The starting design is a 122-residue nanobody that lays its CDR3 loop along a strand of a bacterial DUF3768 domain-containing protein. All structures and binding effects here come from computed models of the complex, not from measurement.

Target: MESQSDDACLQSTQDRKLRIRELNDALRKGRGQGQLFVTPGVIDLANGALPDIVVMVSEFDEFTEENDPHGEHDFGAFTYRGEKLFWKIDYYDRSLQAGSDDPADDAVTMRVLTIMLAREY

Starting binder: AVQLQASGGGFVQPGGSLRLSCAASGFTGPPDSMGWFRQAPGKEREFVSYIESKGDSTYYEDSVKGRFTISRDNSKNTVYLQMNSLRAEDTATYYCAAFDFDGGEYRIHLYWGQGTQVTVSS

Computed backbone of the complex, before any changes:
Amino acid sequence: MESQSDDACLQSTQDRKLRIRELNDALRKGRGQGQLFVTPGVIDLANGALPDIVVMVSEFDEFTEENDPHGEHDFGAFTYRGEKLFWKIDYYDRSLQAGSDDPADDAVTMRVLTIMLAREY
Amino acid sequence: AVQLQASGGGFVQPGGSLRLSCAASGFTGPPDSMGWFRQAPGKEREFVSYIESKGDSTYYEDSVKGRFTISRDNSKNTVYLQMNSLRAEDTATYYCAAFDFDGGEYRIHLYWGQGTQVTVSS
């Protein structure tokens, strides 16, 4: 008995997750469409060296099943100057009024990457 | 409109040198930082170097430290990447980038130039 309907559904779900991951990775690495924000605590910590922090986020590769259970690459934690920081991508509609209708579609999604101190989360 | 125009790529043998330039236009003042990224075929774009618009603060990816030197000429609104002791693994398209921080919105703006090809081969 072939389960083609179930296999097509699983492949579509995996394709959607991979597309979301691809778009998130592109933004994190500075190539994708989206907006990049930092919190006041990160501004103070960087003391003028914000590009250093952006580079660390762009090079982040420590995704695990525990911290990235959906495989979207939308969150990470790292250490800079002795402080623990988080970066996180959120999916909005293009007007930033509500959540995106389809995070796998850049045409209807505004990705927002925010870098924050762990204690600001 | 903001433009970043990269130039100076080319073919060079291992051990050779090249100097990349990136001219910026369309900014109301100099961006907070400018720098270089590179992308080899089949690889992700990776950081190479950046320089802050104030002072002499420069930053380099580990594999290029001691071989590459970033500098700027604010009178021409231009940054340079002097690449010495080039190796085959330096072969990539090199992209200029500008970083500008909007403190009023807590937002970092990234701008990209067109790439310039660097090929290091015998």

Numbering is sequential along each chain and follows no antibody scheme. Binder Tyr106 and Ile108 form backbone hydrogen bonds with target Val38 and Leu36, respectively. Nearby, binder Phe47, Tyr50, Phe99 and Phe101 cover a nonpolar target patch that includes Ile43, Leu50, Pro51, Val54 and Val55. Binder Glu44 forms a salt bridge with target Arg31. Each trial makes substitutions in the current lead, the best binder so far.

The first trial combines Y106D, R107Q and L110Y. On the target, the original tyrosine rests on Pro40 and Ile43, the arginine on Gln35 and Phe37, and the leucine on Gly30. The substitutions are predicted to render the binder far less sticky. No reliable pose emerges, so contacts cannot apportion the blame.

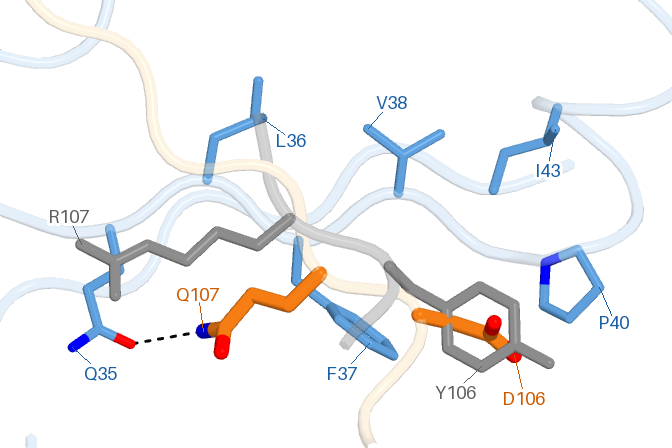
Y106D and R107Q near target Gln35, Phe37, Pro40 and Ile43, with old side chains gray, new ones orange and target residues blue. Throughout, dashed lines are the polar contacts of just the one model drawn; a bond that most other predictions lack is treated as absent in the text.

Trial 2 pairs Y59N, at a residue grazing target Ala49, with I108W, at one packed against target Leu36 and Val38. The computed outcome is a large loss against the current lead. The pose is uncertain, though a bulky indole may fit poorly beside paired backbones.

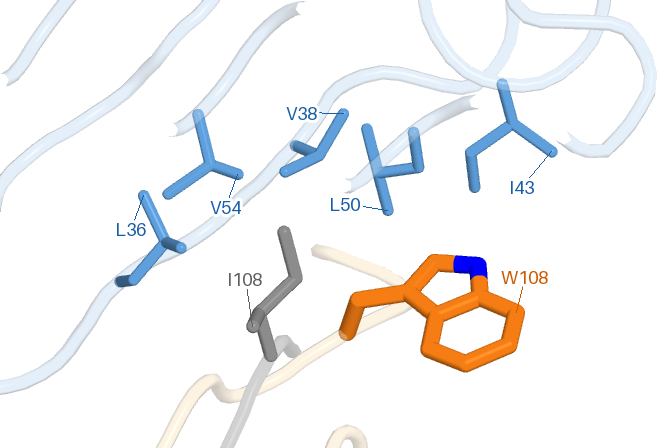
I108W with target Leu36, Val38, Ile43 and Leu50.

Trial 3 makes S33L, Y50L and L110Y. The serine brushes target Pro51, the tyrosine lies on that proline and hydrogen-bonds to the target's Asp52 backbone, and the leucine meets target Gly30. This variant should bind far less tightly. It has no dependable pose, but leucine at 50 cannot supply the tyrosine's ring or hydroxyl, which may contribute.

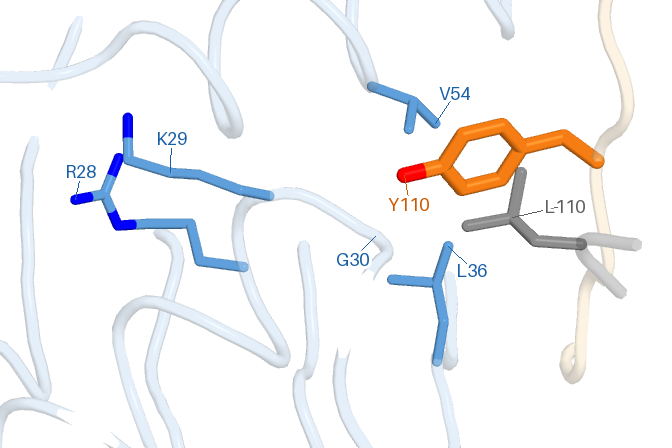
L110Y with target Lys29, Gly30 and Leu36.

In trial 4, Y50I and Y106V replace the rings lying on target Pro51 and Pro40 with branched aliphatic groups. The modelled binder becomes much less sticky and cannot be placed with confidence. Aromatic rings stack well on proline, so losing both at once may be costly.

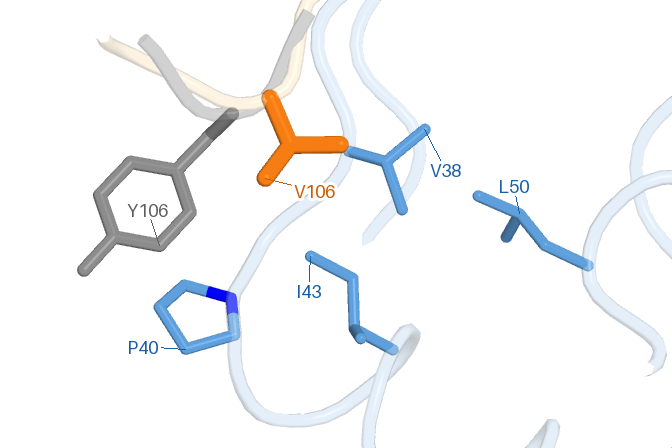
Y106V with target Val38, Pro40 and Ile43.

Trial 5 joins E52R, a charge reversal at the edge of target Gly48 and Ala49, to Y106G, which removes the side chain covering target Pro40 and Ile43. The predicted result is a heavy loss. Without a settled pose, the effects of charge and lost packing cannot be separated.

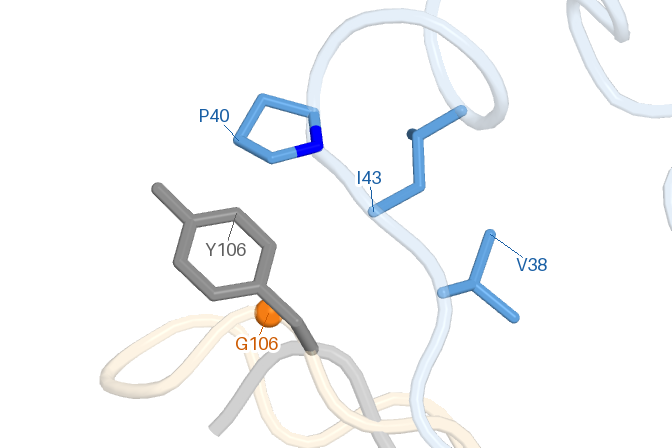
Y106G with target Val38, Pro40 and Ile43.

Trial 6 tests F99L and E105W. The phenylalanine sits against target Pro51 and Val54, while the glutamate only skims target Phe37. The variant is expected to bind less tightly than the current lead. Its contacts are unresolved, but leucine may fill the nonpolar patch less fully than the ring.

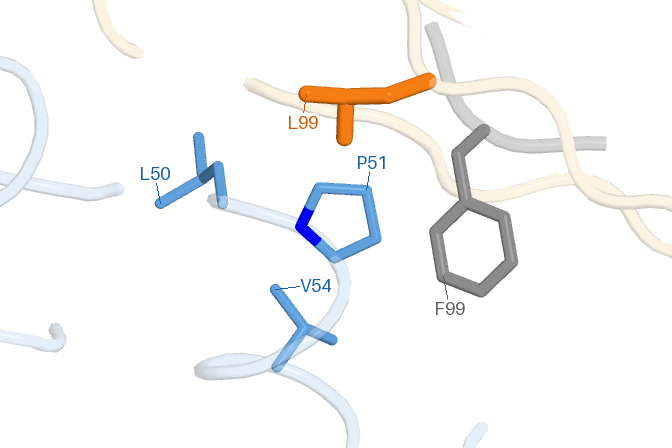
F99L with target Leu50, Pro51 and Val54.

Trial 7 brings Y50K beside target Pro51, F101W against target Val38, Ile43 and Leu50, and R107N over target Gln35 and Phe37. Together they leave the binder far less sticky in the prediction. No clear pose results; placing a charge on a nonpolar surface is one possible cost.

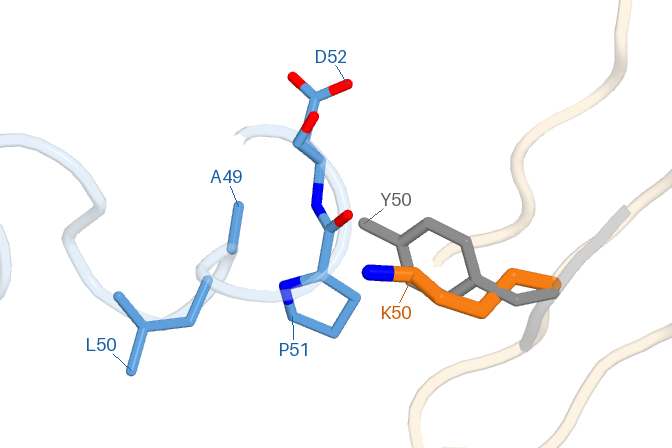
Y50K, laid onto the earlier design's pose, with target Ala49, Leu50, Pro51 and Asp52.

In trial 8, Y106R and R107N alter the neighbors that cover target Pro40, Ile43, Gln35 and Phe37. The computed outcome is a large loss of binding. The pose is indeterminate, although two polar replacements may be a poor match for this mostly nonpolar stretch.

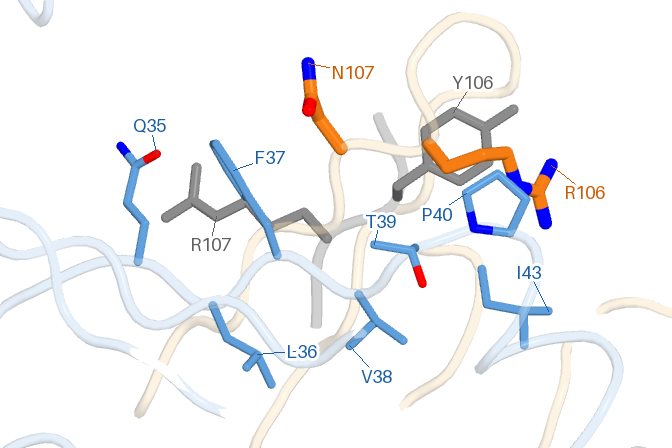
Y106R and R107N with target Gln35, Phe37, Pro40 and Ile43.

Trial 9 combines E52F, near target Gly48 and Ala49, with Y106M and I108M, at the residues paired with target Val38 and Leu36. The variant should bind much more weakly. No trustworthy contacts are available, but hydrophobic character alone appears insufficient.

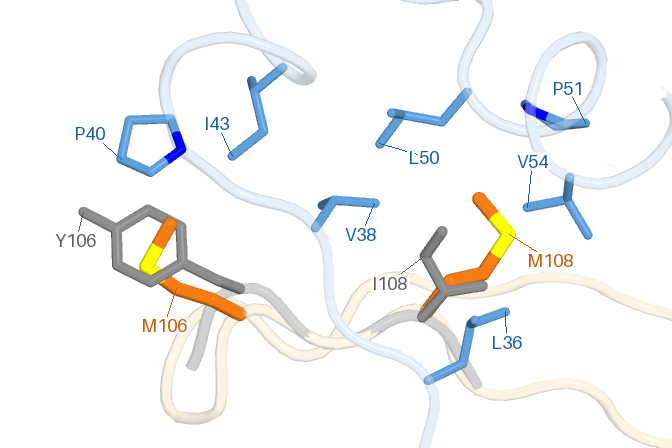
Y106M and I108M, laid onto the earlier design's pose, with target Leu36, Val38, Pro40 and Ile43.

Trial 10 makes Y59H and Y106I, replacing one tyrosine that grazes target Ala49 and another lying on target Pro40 and Ile43. The pair is predicted to make the binder far less sticky. The complex is too uncertain to show why.

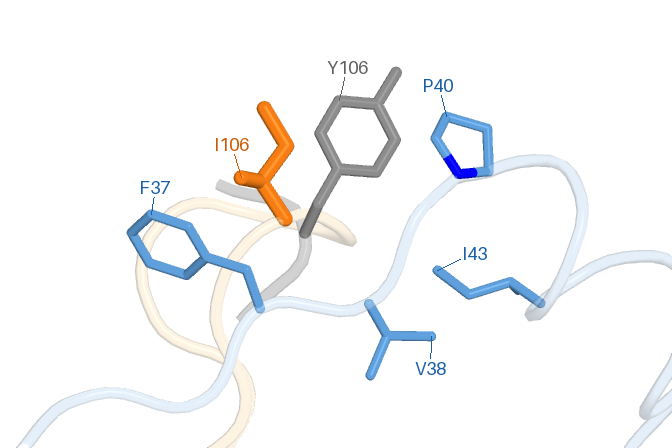
Y106I with target Phe37, Val38, Pro40 and Ile43.

Trial 11 introduces S33G and E105T at residues in only glancing contact with target Pro51 and Phe37, respectively. The modelled outcome is a loss, with no firm pose. Such light contacts explain little, though glycine might loosen CDR1.

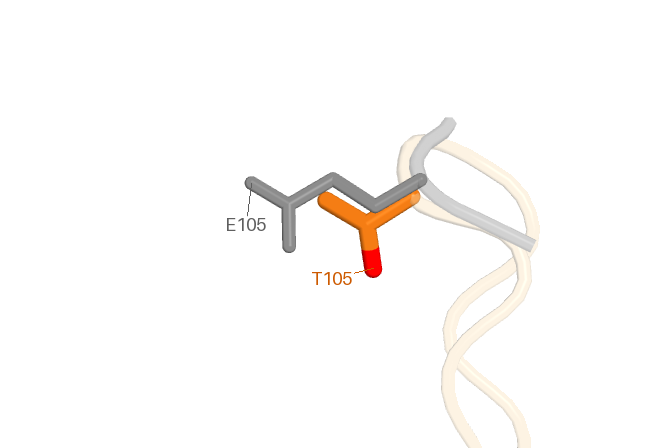
E105T, with no target residue close enough to be drawn.

Trial 12 combines D32E, E105T and Y106G. The aspartate has no steady partner, the glutamate skims target Phe37, and the tyrosine pairs with target Val38 while covering Pro40 and Ile43. This variant should bind more tightly, and it becomes the current lead, carrying all three substitutions forward.

The pose shifts. Binder Glu32 still lacks a steady contact, and Thr105 and Gly106 only brush the target around Pro40. Binder Ile108 takes over the backbone bond to target Val38 and packs against Ile43 and Leu50. Binder Phe37 gains target Pro51, binder Arg45 bonds to the target's Gly30 backbone, and binder Tyr50 now bonds to that of Gly48. In exchange, binder Phe47 leaves target Val55, and binder Phe101 loses its steady contacts. Glycine may let the loop slide along the strand, but Y106G and E105T have each appeared in a losing variant, so the credit belongs to the combination.

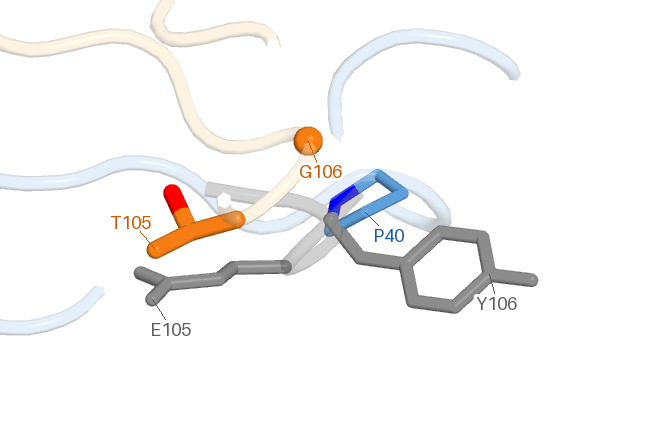
Y106G and E105T near target Pro40, with the old binder laid onto the new pose.

Trial 13 applies Y50L, Y59L and R107I, at residues that respectively cover target Pro51, graze Gly48 and lean on Phe37. They render the modelled binder much less sticky. No pose is reliable, but replacement of binder Tyr50 is a recurring suspect.

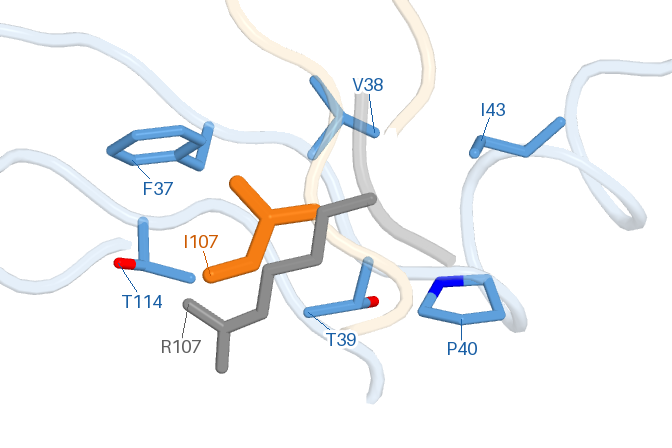
R107I, laid onto the earlier design's pose, with target Phe37, Thr39, Pro40 and Thr114.

Trial 14 pairs Y50W with T105S. The tyrosine contacts target Pro51 and the Gly48 backbone, and the threonine just reaches target Pro40. The predicted outcome is a large loss. Tryptophan keeps the proline contact but not the hydrogen bond, and serine makes no steady contact. Aromaticity alone may therefore be insufficient at 50, although that substitution is not isolated.

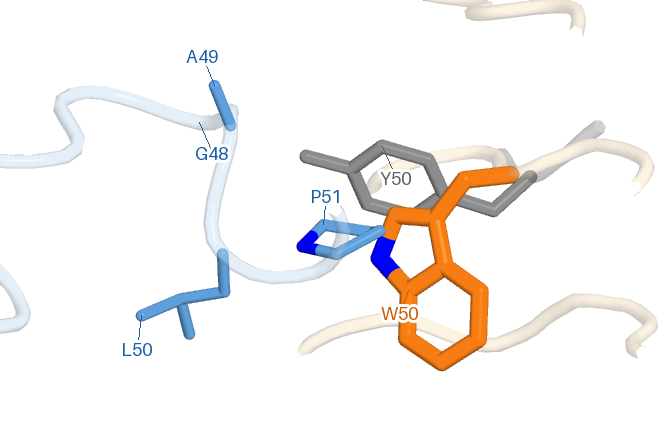
Y50W with target Gly48, Ala49, Leu50 and Pro51.

Trial 15 makes Y59L, R107Y and I108S. On the target, the tyrosine grazes Gly48, the arginine leans on Phe37, and the isoleucine contacts Ile43 and Leu50. The variant should bind about as well as the current lead, which is retained. Binder Tyr107 spreads across target Phe37 through Pro40 and Thr114, binder Leu59 meets target Ala49, and binder Asp102 and Thr105 reach target Phe37. Binder Ser108 keeps the backbone bond but gives up side-chain packing, and binder Tyr50 loses its hydrogen bond. The gains and losses plausibly cancel.

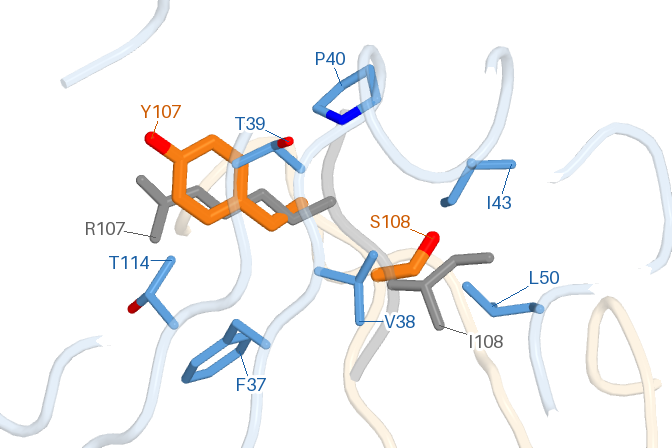
R107Y and I108S with target Phe37, Val38, Pro40, Ile43 and Thr114.

In trial 16, F99L and I108L change residues that share target Leu50 and also touch target Val54 and Ile43, respectively. The binder is predicted to become far less sticky. Its pose is unresolved, but a second loss involving F99L suggests that the ring matters.

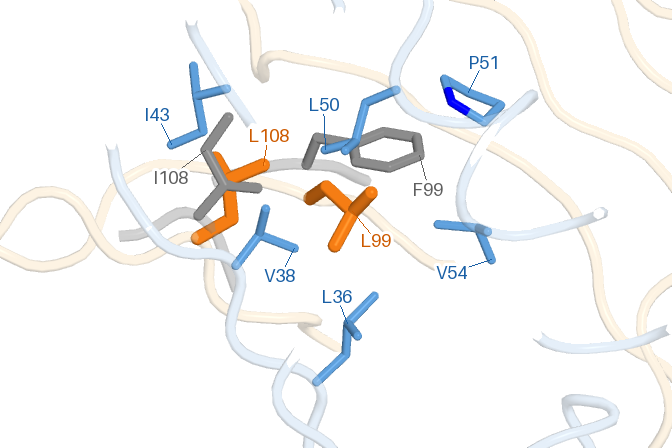
I108L and F99L with target Val38, Ile43, Leu50 and Val54.

Trial 17 pairs F101L, at a residue now without a steady partner, with I108L, at the residue against target Ile43 and Leu50. The computed outcome is a gain, and both substitutions enter the current lead. Binder Leu108 keeps the bond to target Val38 and the packing on Ile43, though not Leu50. Binder Leu101 makes no steady contact, and binder Tyr50 loses its hydrogen bond. These contacts do not explain the gain, but the result further implicates F99L in the preceding loss.

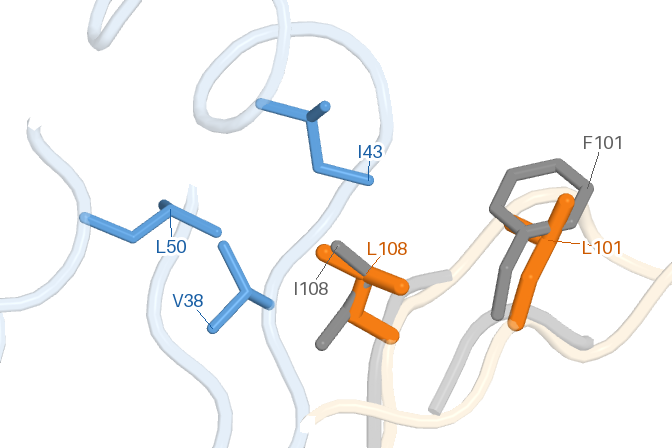
I108L and F101L with target Val38, Ile43 and Leu50.

Trial 18 tests S33A and E52G, where the serine has no steady contact and the glutamate skims target Gly48. The variant is expected to bind far less tightly. It adopts a different pose, with the alanine on target Pro51 and the glycine unengaged. The original residues may help shape their loops despite touching so little.

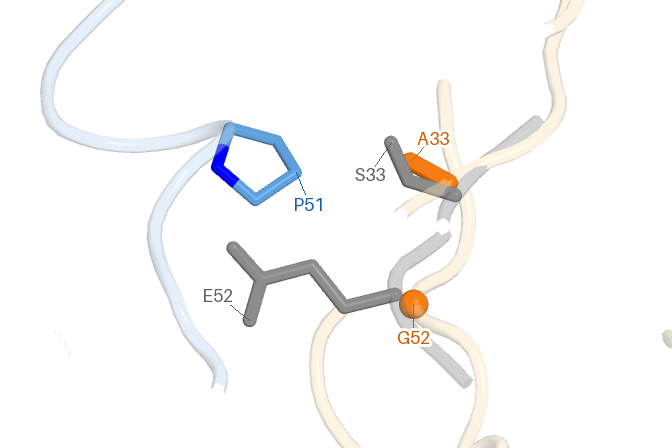
S33A and E52G near target Pro51, with the old binder laid onto the new pose.

The best design comes from trial 17 and carries D32E, F101L, E105T, Y106G and I108L. It is predicted to bind far better than the start, with a confidently modelled interface.

Final binder: AVQLQASGGGFVQPGGSLRLSCAASGFTGPPESMGWFRQAPGKEREFVSYIESKGDSTYYEDSVKGRFTISRDNSKNTVYLQMNSLRAEDTATYYCAAFDLDGGTGRLHLYWGQGTQVTVSS

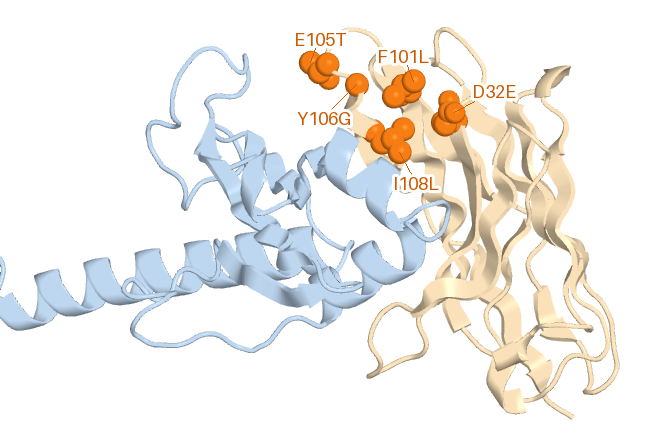
The final complex, with the target pale blue, the binder pale orange and side chains that differ from the start as orange spheres.

For this target, the predictions favor backbone pairing flanked by nonpolar packing. Binder Leu108 and Leu110 pair with target Val38 and Leu36 and set medium-sized aliphatic side chains against target Ile43 and Val54. Binder Arg107 and His109 cover target Phe37, and tyrosine also fits at 107 in one combination. Aromatic binder residues Phe37, Phe47, Tyr50 and Phe99 surround the target's Leu50, Pro51 and Val54. At the edge, binder Arg45 and Trp112 hold target Gly30, and binder Glu44 forms a salt bridge with target Lys29.

The predictions also favor keeping binder Tyr50 and Phe99, the former perhaps for its fit, since its hydrogen bond is dispensable. They discourage large rings at binder positions 108 and 110 and changes to Ser33 or Glu52, although every such warning rests on combined substitutions. Glycine at binder position 106 is favored only alongside D32E and E105T, where the loop takes a new register along the target strand.